# Mutational analysis of a nanobody against shikimate kinase

The nanobody covers a chemically varied surface of shikimate kinase from Eubacteriales: a glycine-rich loop, an acidic helix, and a cluster of aromatic side chains bordered by basic ones. All structures and effects on binding described here are computed, not measured.

Target sequence: MRQIYYIGGSPCCGKSTVAELIAKKYNFQYFKVDDLLEVYINKGAKLGKPLLSKISEMSLDKIWLREPEVQNLEEQYIYNEMFEFILEDLNKLNNDVPIITEGAAFLPNLMSKSGVGKSNYICIVPTNEFQYEKYSQRPWVMQYLEGCSNKELAFENWMKRDYLFADTVLKEALKLGYSTLVVDGKRTIDENLDIIEEVFKFK

Starting nanobody: EVQLVESGGGLVQAGGSLRLSCAASGSTVSIIFLGWYRQAPGKQRVVVASILNSFYPSYSNSVKGRFTISRDNAKNTVYLQMNSLKPEDTAVYYCWLDDDDGDEYWGQGTQVTVSS

Structure prediction before any mutation:
């Protein structure tokens, strides 16, 4: 049986740094979903998947100026639509070497439906305060949003959408009995790594 | 550590086209934001185009419809296709990225000169 370890959750949590450390320490294959998101969106649009088709053609205003609750719900549908493509690429990797993989696409519900064990998944999310602080300190965020017709509303929607996403996946992971980790910046990366190693039963 | 190397700059006549490339090396962390900035002599460095999550492009008003940002995931390279170039596009163009942990990385820049 292939050994795959999944780190899900939301941005601003150090998931890729921890995944890299695990890959090096245990000589695992590291699969980076985020490097393939554009490929998956284009593939899904070509195959006529509803949300991947929709997002592939949306303007920046359509992306950011809609209600945050709608944005959050559609993000979850998008990850549902692309999940089969992620599995296909995971299946192409070497069966003899364990895989560490991470990304927001690894929703707790998708993990449960796929039969992923409690020792093979962790959901990592930031506190709202930590997330807000990290984004509000970066001037490029507002520079990126200059492409929207209302950048202030776009920023507020973005912050609310990311909060709702983090809240949604945390609650679902807890409900399904998966391990969770809430990041507030007080632990070092090594301390977080120790926690994740315990969850994955690496010792 | 991530290193960014820009290429593709040069001298071009007004109305012409150039394609800039930015190759990222040493990166094993998730890259969330990629972008191109430019700096004209004596001016501030300003954003020209950027991508959020590899598929949400944003453009400054001065380049909308003329410039296109894109990414080739297989080559870990980001591109800026610049069409209908104007003398006011003359600048040093810098590639930039921000990873999931909030670390920013900049390239050394590539000169673009647009003659009338």
């Amino acid at each position: 049986m292939r050994q795959i370890y999944y780190i899900g959750g939301s941005p601003c949590c150090g998931k890729s740094t921890v995944a890299e450390l695990i890959a090096k320490k245990y000589n695992f294959q590291y699969f980076k979903v985020d490097d393939l998101l554009e490929v998956y969106i284009n593939k899904g649009a070509k195959l006529g998947k509803p949300l991947l088709s929709k997002i592939s053609e949306m303007s920046l205003d359509k992306i950011w100026l809609r209600e945050p609750e709608v944005q959050n719900l559609e993000e979850q549908y998008i990850y549902n639509e692309m999940f089969e493509f992620i599995l296909e690429d995971l299946n192409k990797l070497n069966n003899d070497v364990p895989i560490i993989t991470e990304g927001a696409a690894f929703l707790p519900n998708l993990m449960s439906k796929s039969g992923v064990g409690k020792s093979n998944y962790i959901c990592i999310v930031p506190t709202n305060e930590f997330q807000y602080e990290k984004y509000s300190q970066r001037p490029w965020v507002m520079q990126y949003l200059e492409g929207c017709s209302n950048k202030e509303l776009a920023f507020e929607n973005w912050m609310k959408r990311d909060y709702l996403f983090a809240d949604t996946v945390l609650k679902e992971a807890l409900k399904l009995g998966y391990s969770t980790l809430v990041v507030d910046g007080k632990r070092t990366i090594d301390e977080n790594l120790d926690i994740i190693e315990e969850v994955f039963k690496f010792k | 550590e991530v290193q960014l190397v820009e290429s593709g700059g040069g001298l071009v006549q007004a109305g012409g086209s150039l394609r800039l490339s930015c190759a990222a090396s040493g990166s094993t962390v998730s890259i969330i934001f990629l972008g191109w900035y430019r700096q004209a002599p004596g001016k501030q460095r300003v954003v020209v185009a950027s991508i959020l999550n590899s598929f949400y492009p944003s453009y400054s008003n001065s380049v909308k419809g003329r410039f296109t940002i894109s990414r080739d995931n297989a080559k870990n390279t980001v591109y800026l296709q610049m069409n209908s170039l104007k003398p006011e596009d003359t600048a040093v163009y810098y590639c930039w990225l921000d990873d999931d942990d909030g670390d920013e990385y900049w390239g050394q820049g590539t000169q673009v000169t647009v003659s009338s």

Numbering is sequential along each chain rather than by an antibody scheme, and residues belong to the binder unless assigned to the target. Initially, CDR3 reaches the loop around target G14, CDR2 lies against target L37, I63 and Y144, and F33 and W96 meet target W140. Each variant is made from the template, the best design up to that point.

## P57K and D100E

The P57K/D100E variant is predicted to enhance affinity and becomes the template. K57 forms a salt bridge with target E38, where proline only grazed target L60. D100 paired with target K15, whereas the longer E100 hydrogen-bonds to target S16 and the backbone of target C13, G14 and K15. Such loops typically cradle anions, which plausibly suits glutamate, although either mutation could supply the gain.

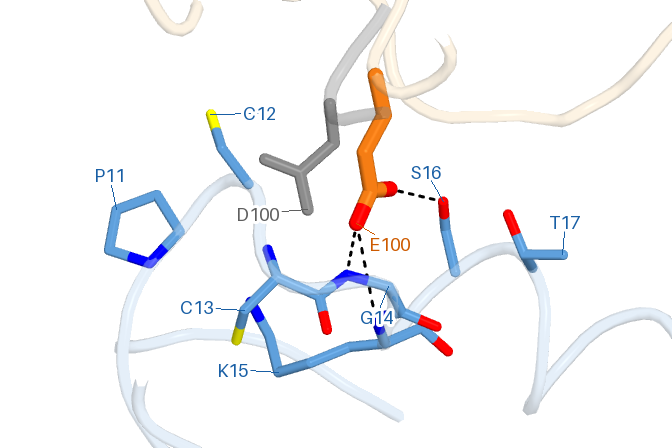
D100E beside target residues P11 to T17, with the old side chain gray, the new one orange and the target blue. In every panel, a dashed line is a polar contact in that particular model; the text follows the consensus of the predictions, so the two can differ.

## F55W and E100Q

Modeled together, F55W and E100Q appear to impair binding severely. In the template, F55 rests among target L37, I41, I78 and Y79, and E100 holds the loop. The variant cannot be placed reliably, so crowding by tryptophan and loss of the negative charge remain conjectures.

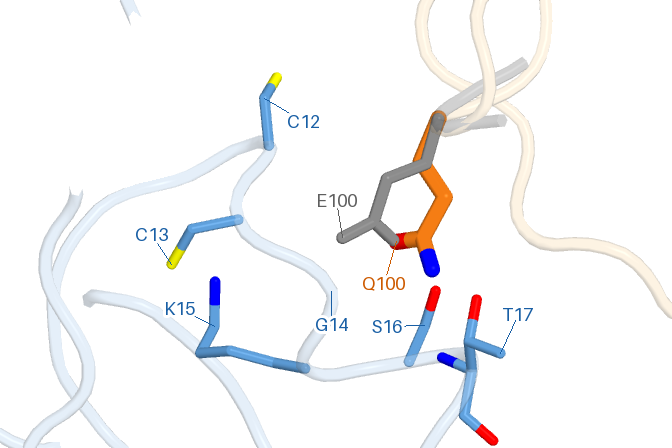
E100Q, overlaid on the template's pose, with target residues C12 to T17.

## L52F and Y56P

Owing to L52F and Y56P, the complex is expected to weaken. F52 meets the same aromatic residues as leucine. P56 keeps target I63 and gains target L60 and a backbone hydrogen bond to target Y144, but gives up tyrosine's contacts with target I55, W64 and R161. That exchange, or the added bulk at position 52, may be responsible.

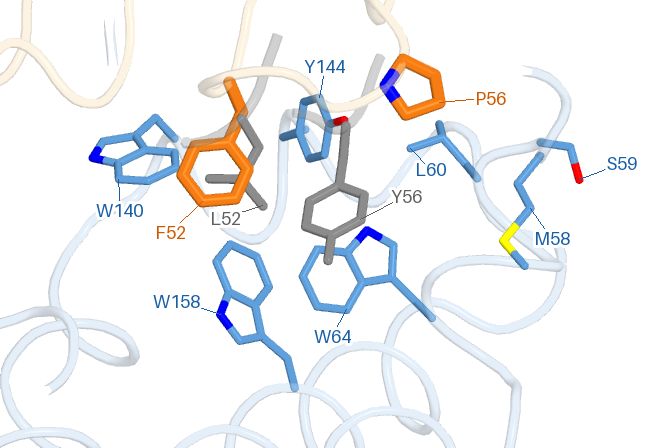
Y56P and L52F with target L60, W64, W140, Y144 and W158.

## F33W, N53W and D98W

Next to the template, the F33W/N53W/D98W variant is predicted to bind far worse. Previously, F33 lay against target W140 and Y144, N53 made little contact, and D98 paired with target R138. No dependable arrangement emerges for the variant, perhaps because three indole rings cannot be accommodated together.

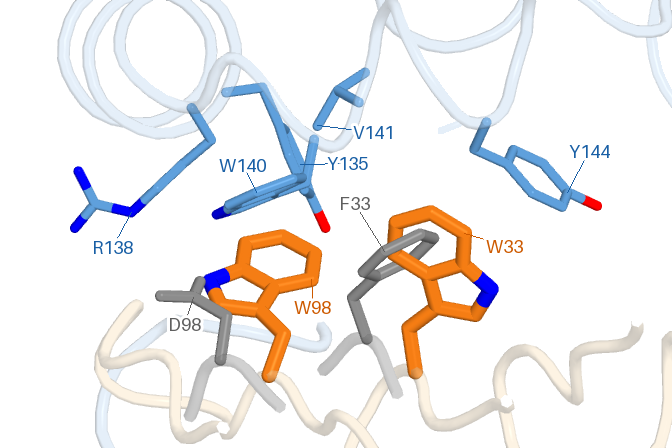
D98W and F33W with target Y135, R138, W140 and Y144.

## N53R and G102D

Combining N53R with G102D is computed to raise affinity, and both are carried forward. Each turns a marginal contact into a charge pairing. R53 forms salt bridges with target D34 and E75 and a hydrogen bond with target Y79, while D102 pairs with target K134 and R138. Matching the charge of these separate patches is a likely source of the gain.

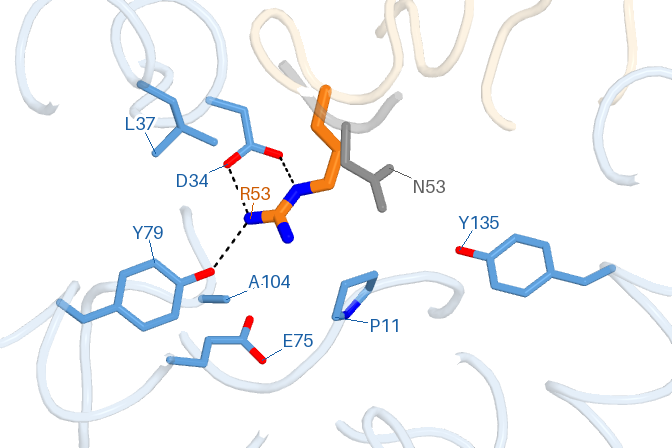
N53R with target D34, L37, E75 and Y79.

## I32E and Y56L

Here the model carries I32E and Y56L, which appear to enhance binding and join the template. E32 preserves isoleucine's contact with target W140, and its polar end adds a hydrogen bond to target Y135. L56 stays against target I63 and gains a backbone hydrogen bond to target Y144. R53 also rearranges, leaving target D34 and Y79 for target Y135 and D162, so the benefit may be partly indirect.

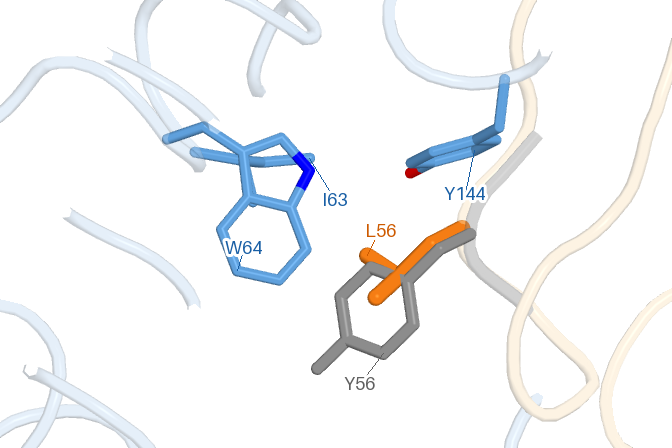
Y56L with target I63, W64 and Y144.

## L56Y, S58K and E100S

With L56Y, S58K and E100S, the modeled complex weakens greatly. S100 still reaches target T17 but lacks glutamate's hydrogen bonds to the loop backbone. Y56 gains side-chain contacts while losing its backbone bond to target Y144, and K58 keeps a bond to that residue while extending to target L60. A looser hold on the loop and extra bulk at position 58 are both plausible costs.

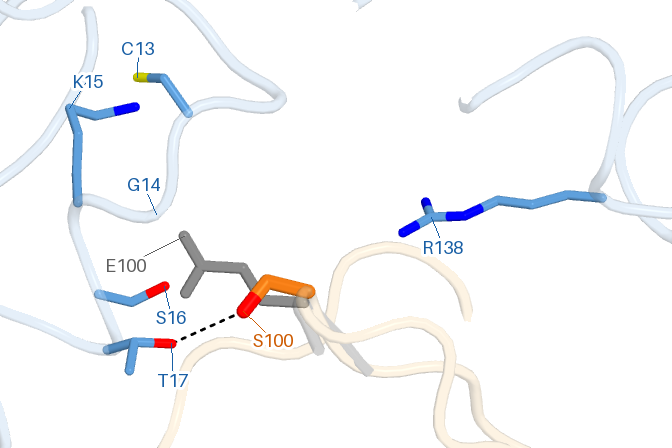
E100S with target residues C13 to T17 and R138.

## R53N, F55K and S58P

Compared with the template, the R53N/F55K/S58P variant is expected to bind much more weakly. N53 forfeits the salt bridge to target D162, K55 finds no stable partner where phenylalanine covered target L37 and I41, and P58 loses serine's hydrogen bond to target Y144. The nanobody shifts on the target, suggesting that these CDR2 residues collectively help to orient it.

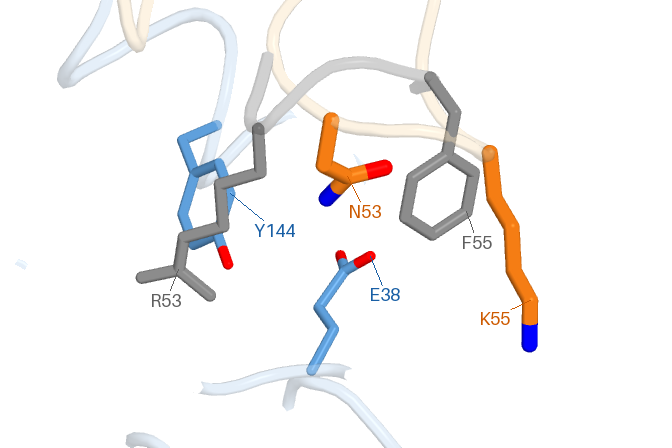
R53N and F55K, with the template overlaid on the new pose, near target E38 and Y144.

## F33Y and L56R

The F33Y/L56R pair is predicted to reduce affinity. Y33 touches target W140 and Y144 just as phenylalanine does. R56 remains on target I63 but loses the backbone bond to target Y144 and brings a positive charge close to target R161. Repulsion is a reasonable explanation, although E32 also disengages from target Y135.

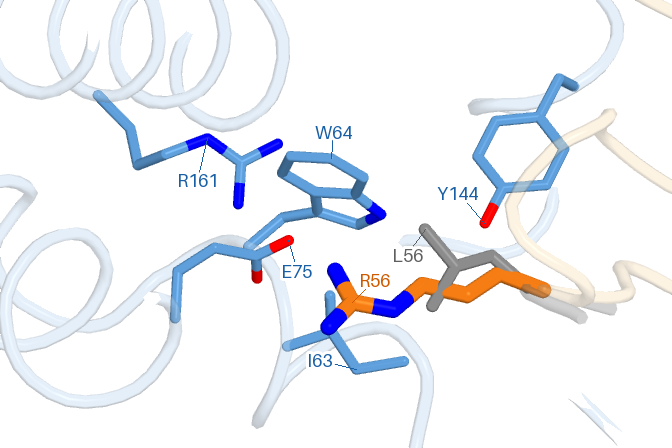
L56R with target I63, W64, Y144 and R161.

## E100R and D101G

When E100R and D101G are modeled, they appear to impair binding. R100 trades glutamate's bonds with the loop backbone for a salt bridge to target E20, and G101 loses aspartate's hydrogen bond to target T17. The new ion pair seemingly does not compensate for removing acidic groups from the loop's vicinity.

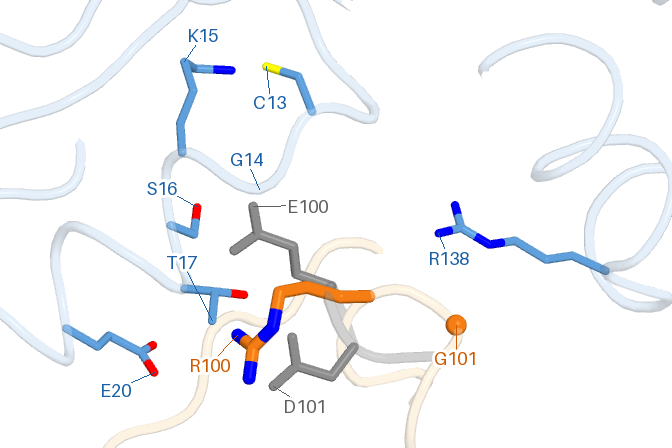
E100R and D101G with target residues C13 to T17, E20 and R138.

## S30G, F33I and D98S

Through S30G, F33I and D98S, the complex is predicted to strengthen, and all three are retained. I33 keeps phenylalanine's contacts with target W140 and Y144, while G30 and S98 lose hydrogen bonds to target S16 and W140, respectively. These local changes do not explain the gain. Smaller side chains may let the binder settle differently, since framework K64 now reaches target G147 and the E100 backbone bonds to target R138.

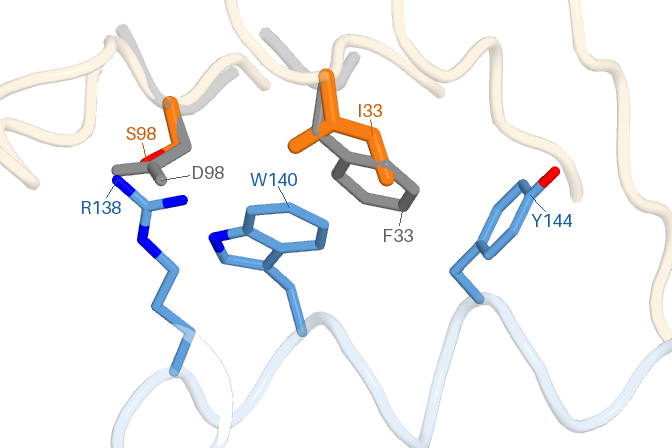
F33I and D98S with target R138, W140 and Y144.

## V29W and S58I

Relative to the template, the V29W/S58I variant has far poorer computed binding. W29 lies on target E20, as valine does, and finds no new partner. I58 touches target L60 and Y144 but has no hydroxyl to bond with the latter's backbone, and the backbone bond from L56 to target Y144 disappears as well. Disturbance of this close polar contact may account for the decline.

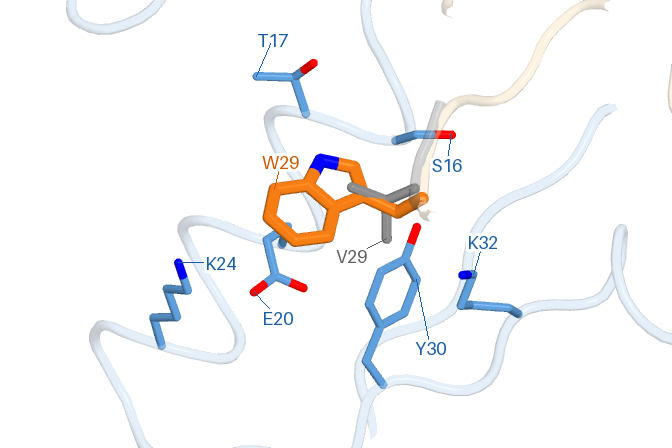
V29W with target E20, K24, Y30 and K32.

## R53S and L56Y

Together, R53S and L56Y are expected to lower affinity. Arginine spans target P11, Y135, W158 and D162, whereas the short serine only brushes target D34 and L37. Y56 retains target I63 but loses leucine's contact with target W64 and its backbone bond to target Y144. Both mutations thin the interface, and their effects cannot be separated.

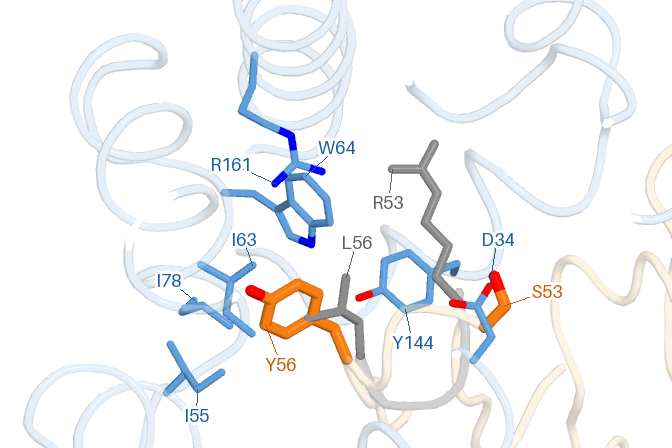
R53S and L56Y with target D34, I63, W64 and Y144.

## S58D and S98R

In the model, S58D and S98R appear to impair binding heavily. D58 hydrogen-bonds to the backbone of target G147 instead of target Y144 and puts a charge beside hydrophobic target L60. R98 lies against target W140, which serine scarcely reached. The cost may come from partly burying the aspartate, or from placing arginine near the target's basic patch.

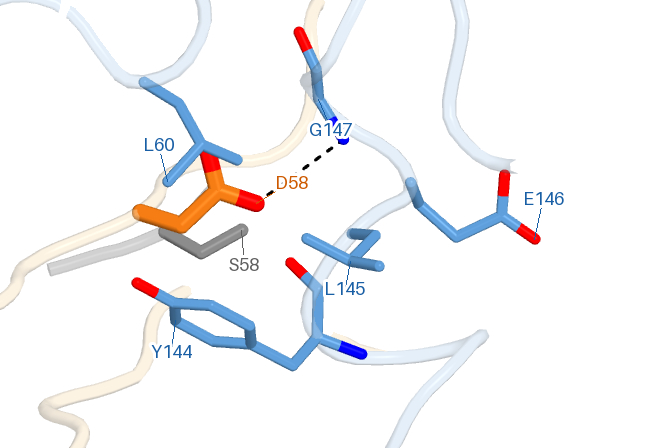
S58D with target L60 and Y144 to G147.

## L52W and F55H

As a result of L52W and F55H, the predicted complex weakens. W52 keeps target W64, W140 and W158 but loses target Y144. H55 has the same neighbors as phenylalanine, yet offers target L37 and I41 a more polar ring. With E32 and R53 also changing their contacts, a poorer fit to the hydrophobic surface seems likely.

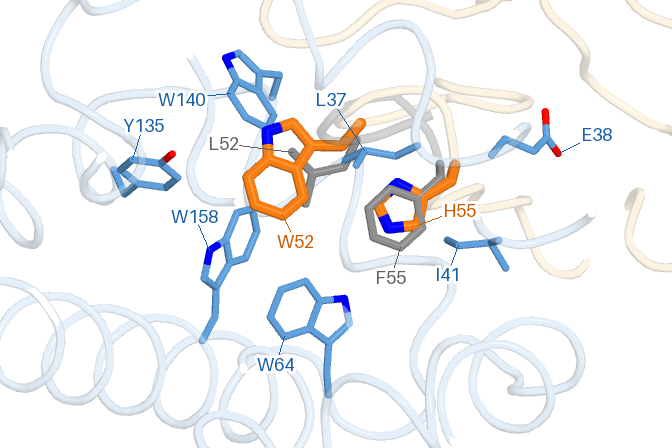
L52W and F55H with target L37, I41, W64, W140 and W158.

## I33Y and S58V

Beside the template, the I33Y/S58V variant is computed to bind far worse. Y33 maintains the contacts with target W140 and Y144, while V58 touches target L60 and loses the hydrogen bond to target Y144. Lysine at position 58 kept such a bond in a similarly poor variant, so serine's small size may matter alongside its hydroxyl.

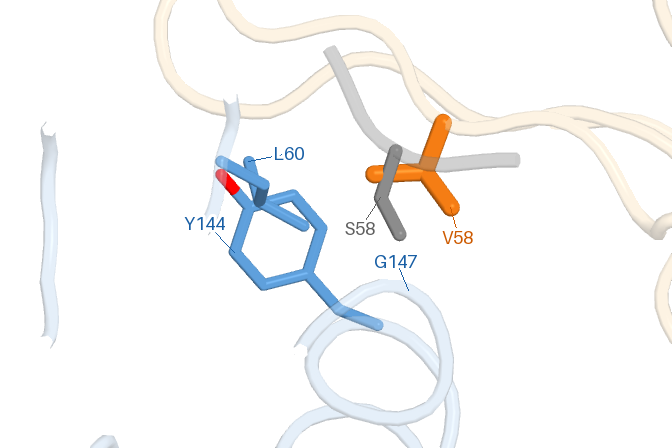
S58V with target L60, Y144 and G147.

## V29D and L56G

The V29D/L56G variant is modeled as an affinity-reducing change. D29 gains a salt bridge to target K32 but sits near the like-charged target E20, where valine was neutral. G56 keeps the backbone bond to target Y144 yet has no side chain to cover target I63 and W64. Repulsion and lost hydrophobic contact could each contribute.

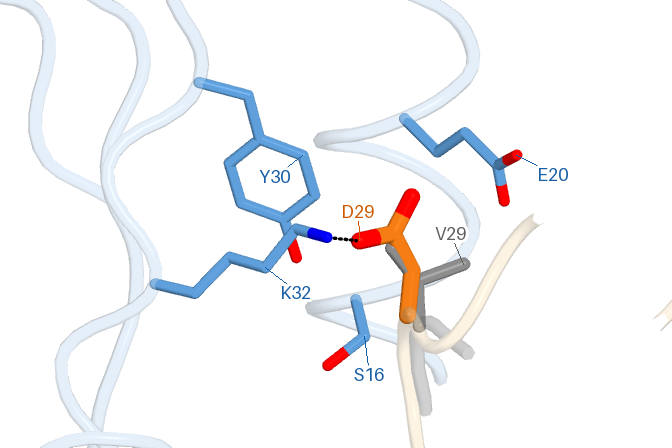
V29D with target S16, E20, Y30 and K32.

## E100D and D102G

Modeled jointly, E100D and D102G appear to leave binding essentially unaffected, and the template stands. D100 loses glutamate's bonds to target T17 but stays on the loop through target S16. G102 gives up the salt bridges to target K134 and R138, while S98 gains a hydrogen bond to target W140. Those bridges may therefore contribute little, or their loss may be offset.

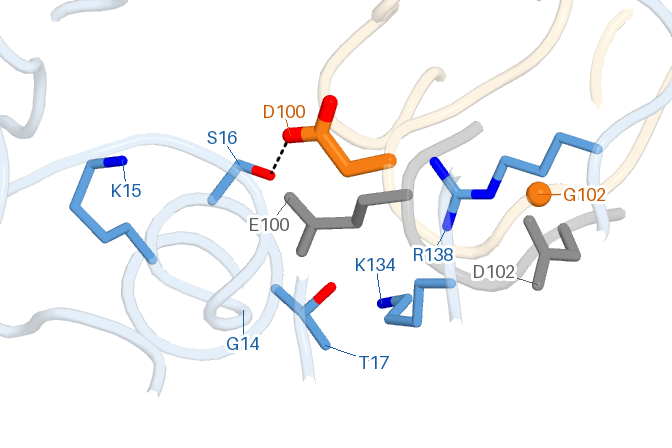
E100D and D102G with target S16, T17, K134 and R138.

## The resulting design and the target's preferences

The best design is the template established by S30G, F33I and D98S, which also carries I32E, N53R, Y56L, P57K, D100E and G102D. It is predicted to bind far better than the starting nanobody, with a confidently modeled interface.

Final nanobody: EVQLVESGGGLVQAGGSLRLSCAASGSTVGIEILGWYRQAPGKQRVVVASILRSFLKSYSNSVKGRFTISRDNAKNTVYLQMNSLKPEDTAVYYCWLSDEDDDEYWGQGTQVTVSS

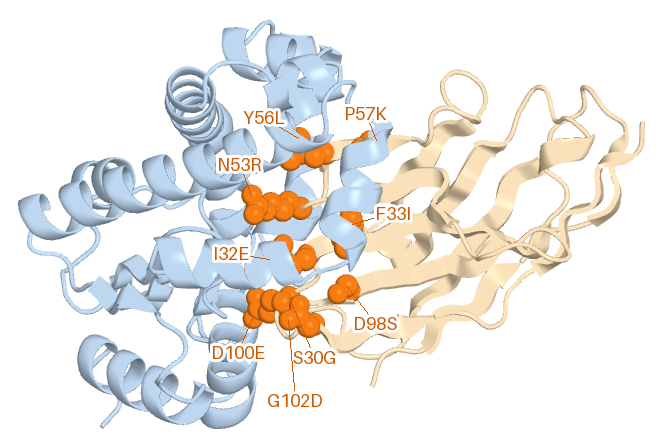
The final complex, with the target pale blue, the binder pale orange and side chains that differ from the start as orange spheres.

Because every variant combines mutations, preferences at single positions are inferences. The predictions favor a CDR2 that carries the hydrophobic center: leucine at 52 in the target's aromatic cluster, phenylalanine at 55 on target L37 and I41, and leucine at 56 on target I63 and W64. I33 and W96 extend this surface over target W140. Position 58 appears to need a small hydrogen-bonding side chain against target Y144, since every variant replacing its serine fares far worse.

Around this center, the predictions favor complementary polar groups: arginine at 53 toward target D162, lysine at 57 toward target E38, and glutamate at 32 by target Y135 and R138. The unchanged framework residues Y37 and R71 engage target Q143 and D35, respectively. The glycine-rich loop seems best served by an acidic residue at 100, whereas the aspartate at 102 looks dispensable.

The predictions disfavor designs with larger aromatics at 52, tryptophan or polar residues at 55, a short side chain at 53, or a neutral or positive one at 100. They also argue against placing like charges at 29 and 56, beside target E20 and R161, respectively.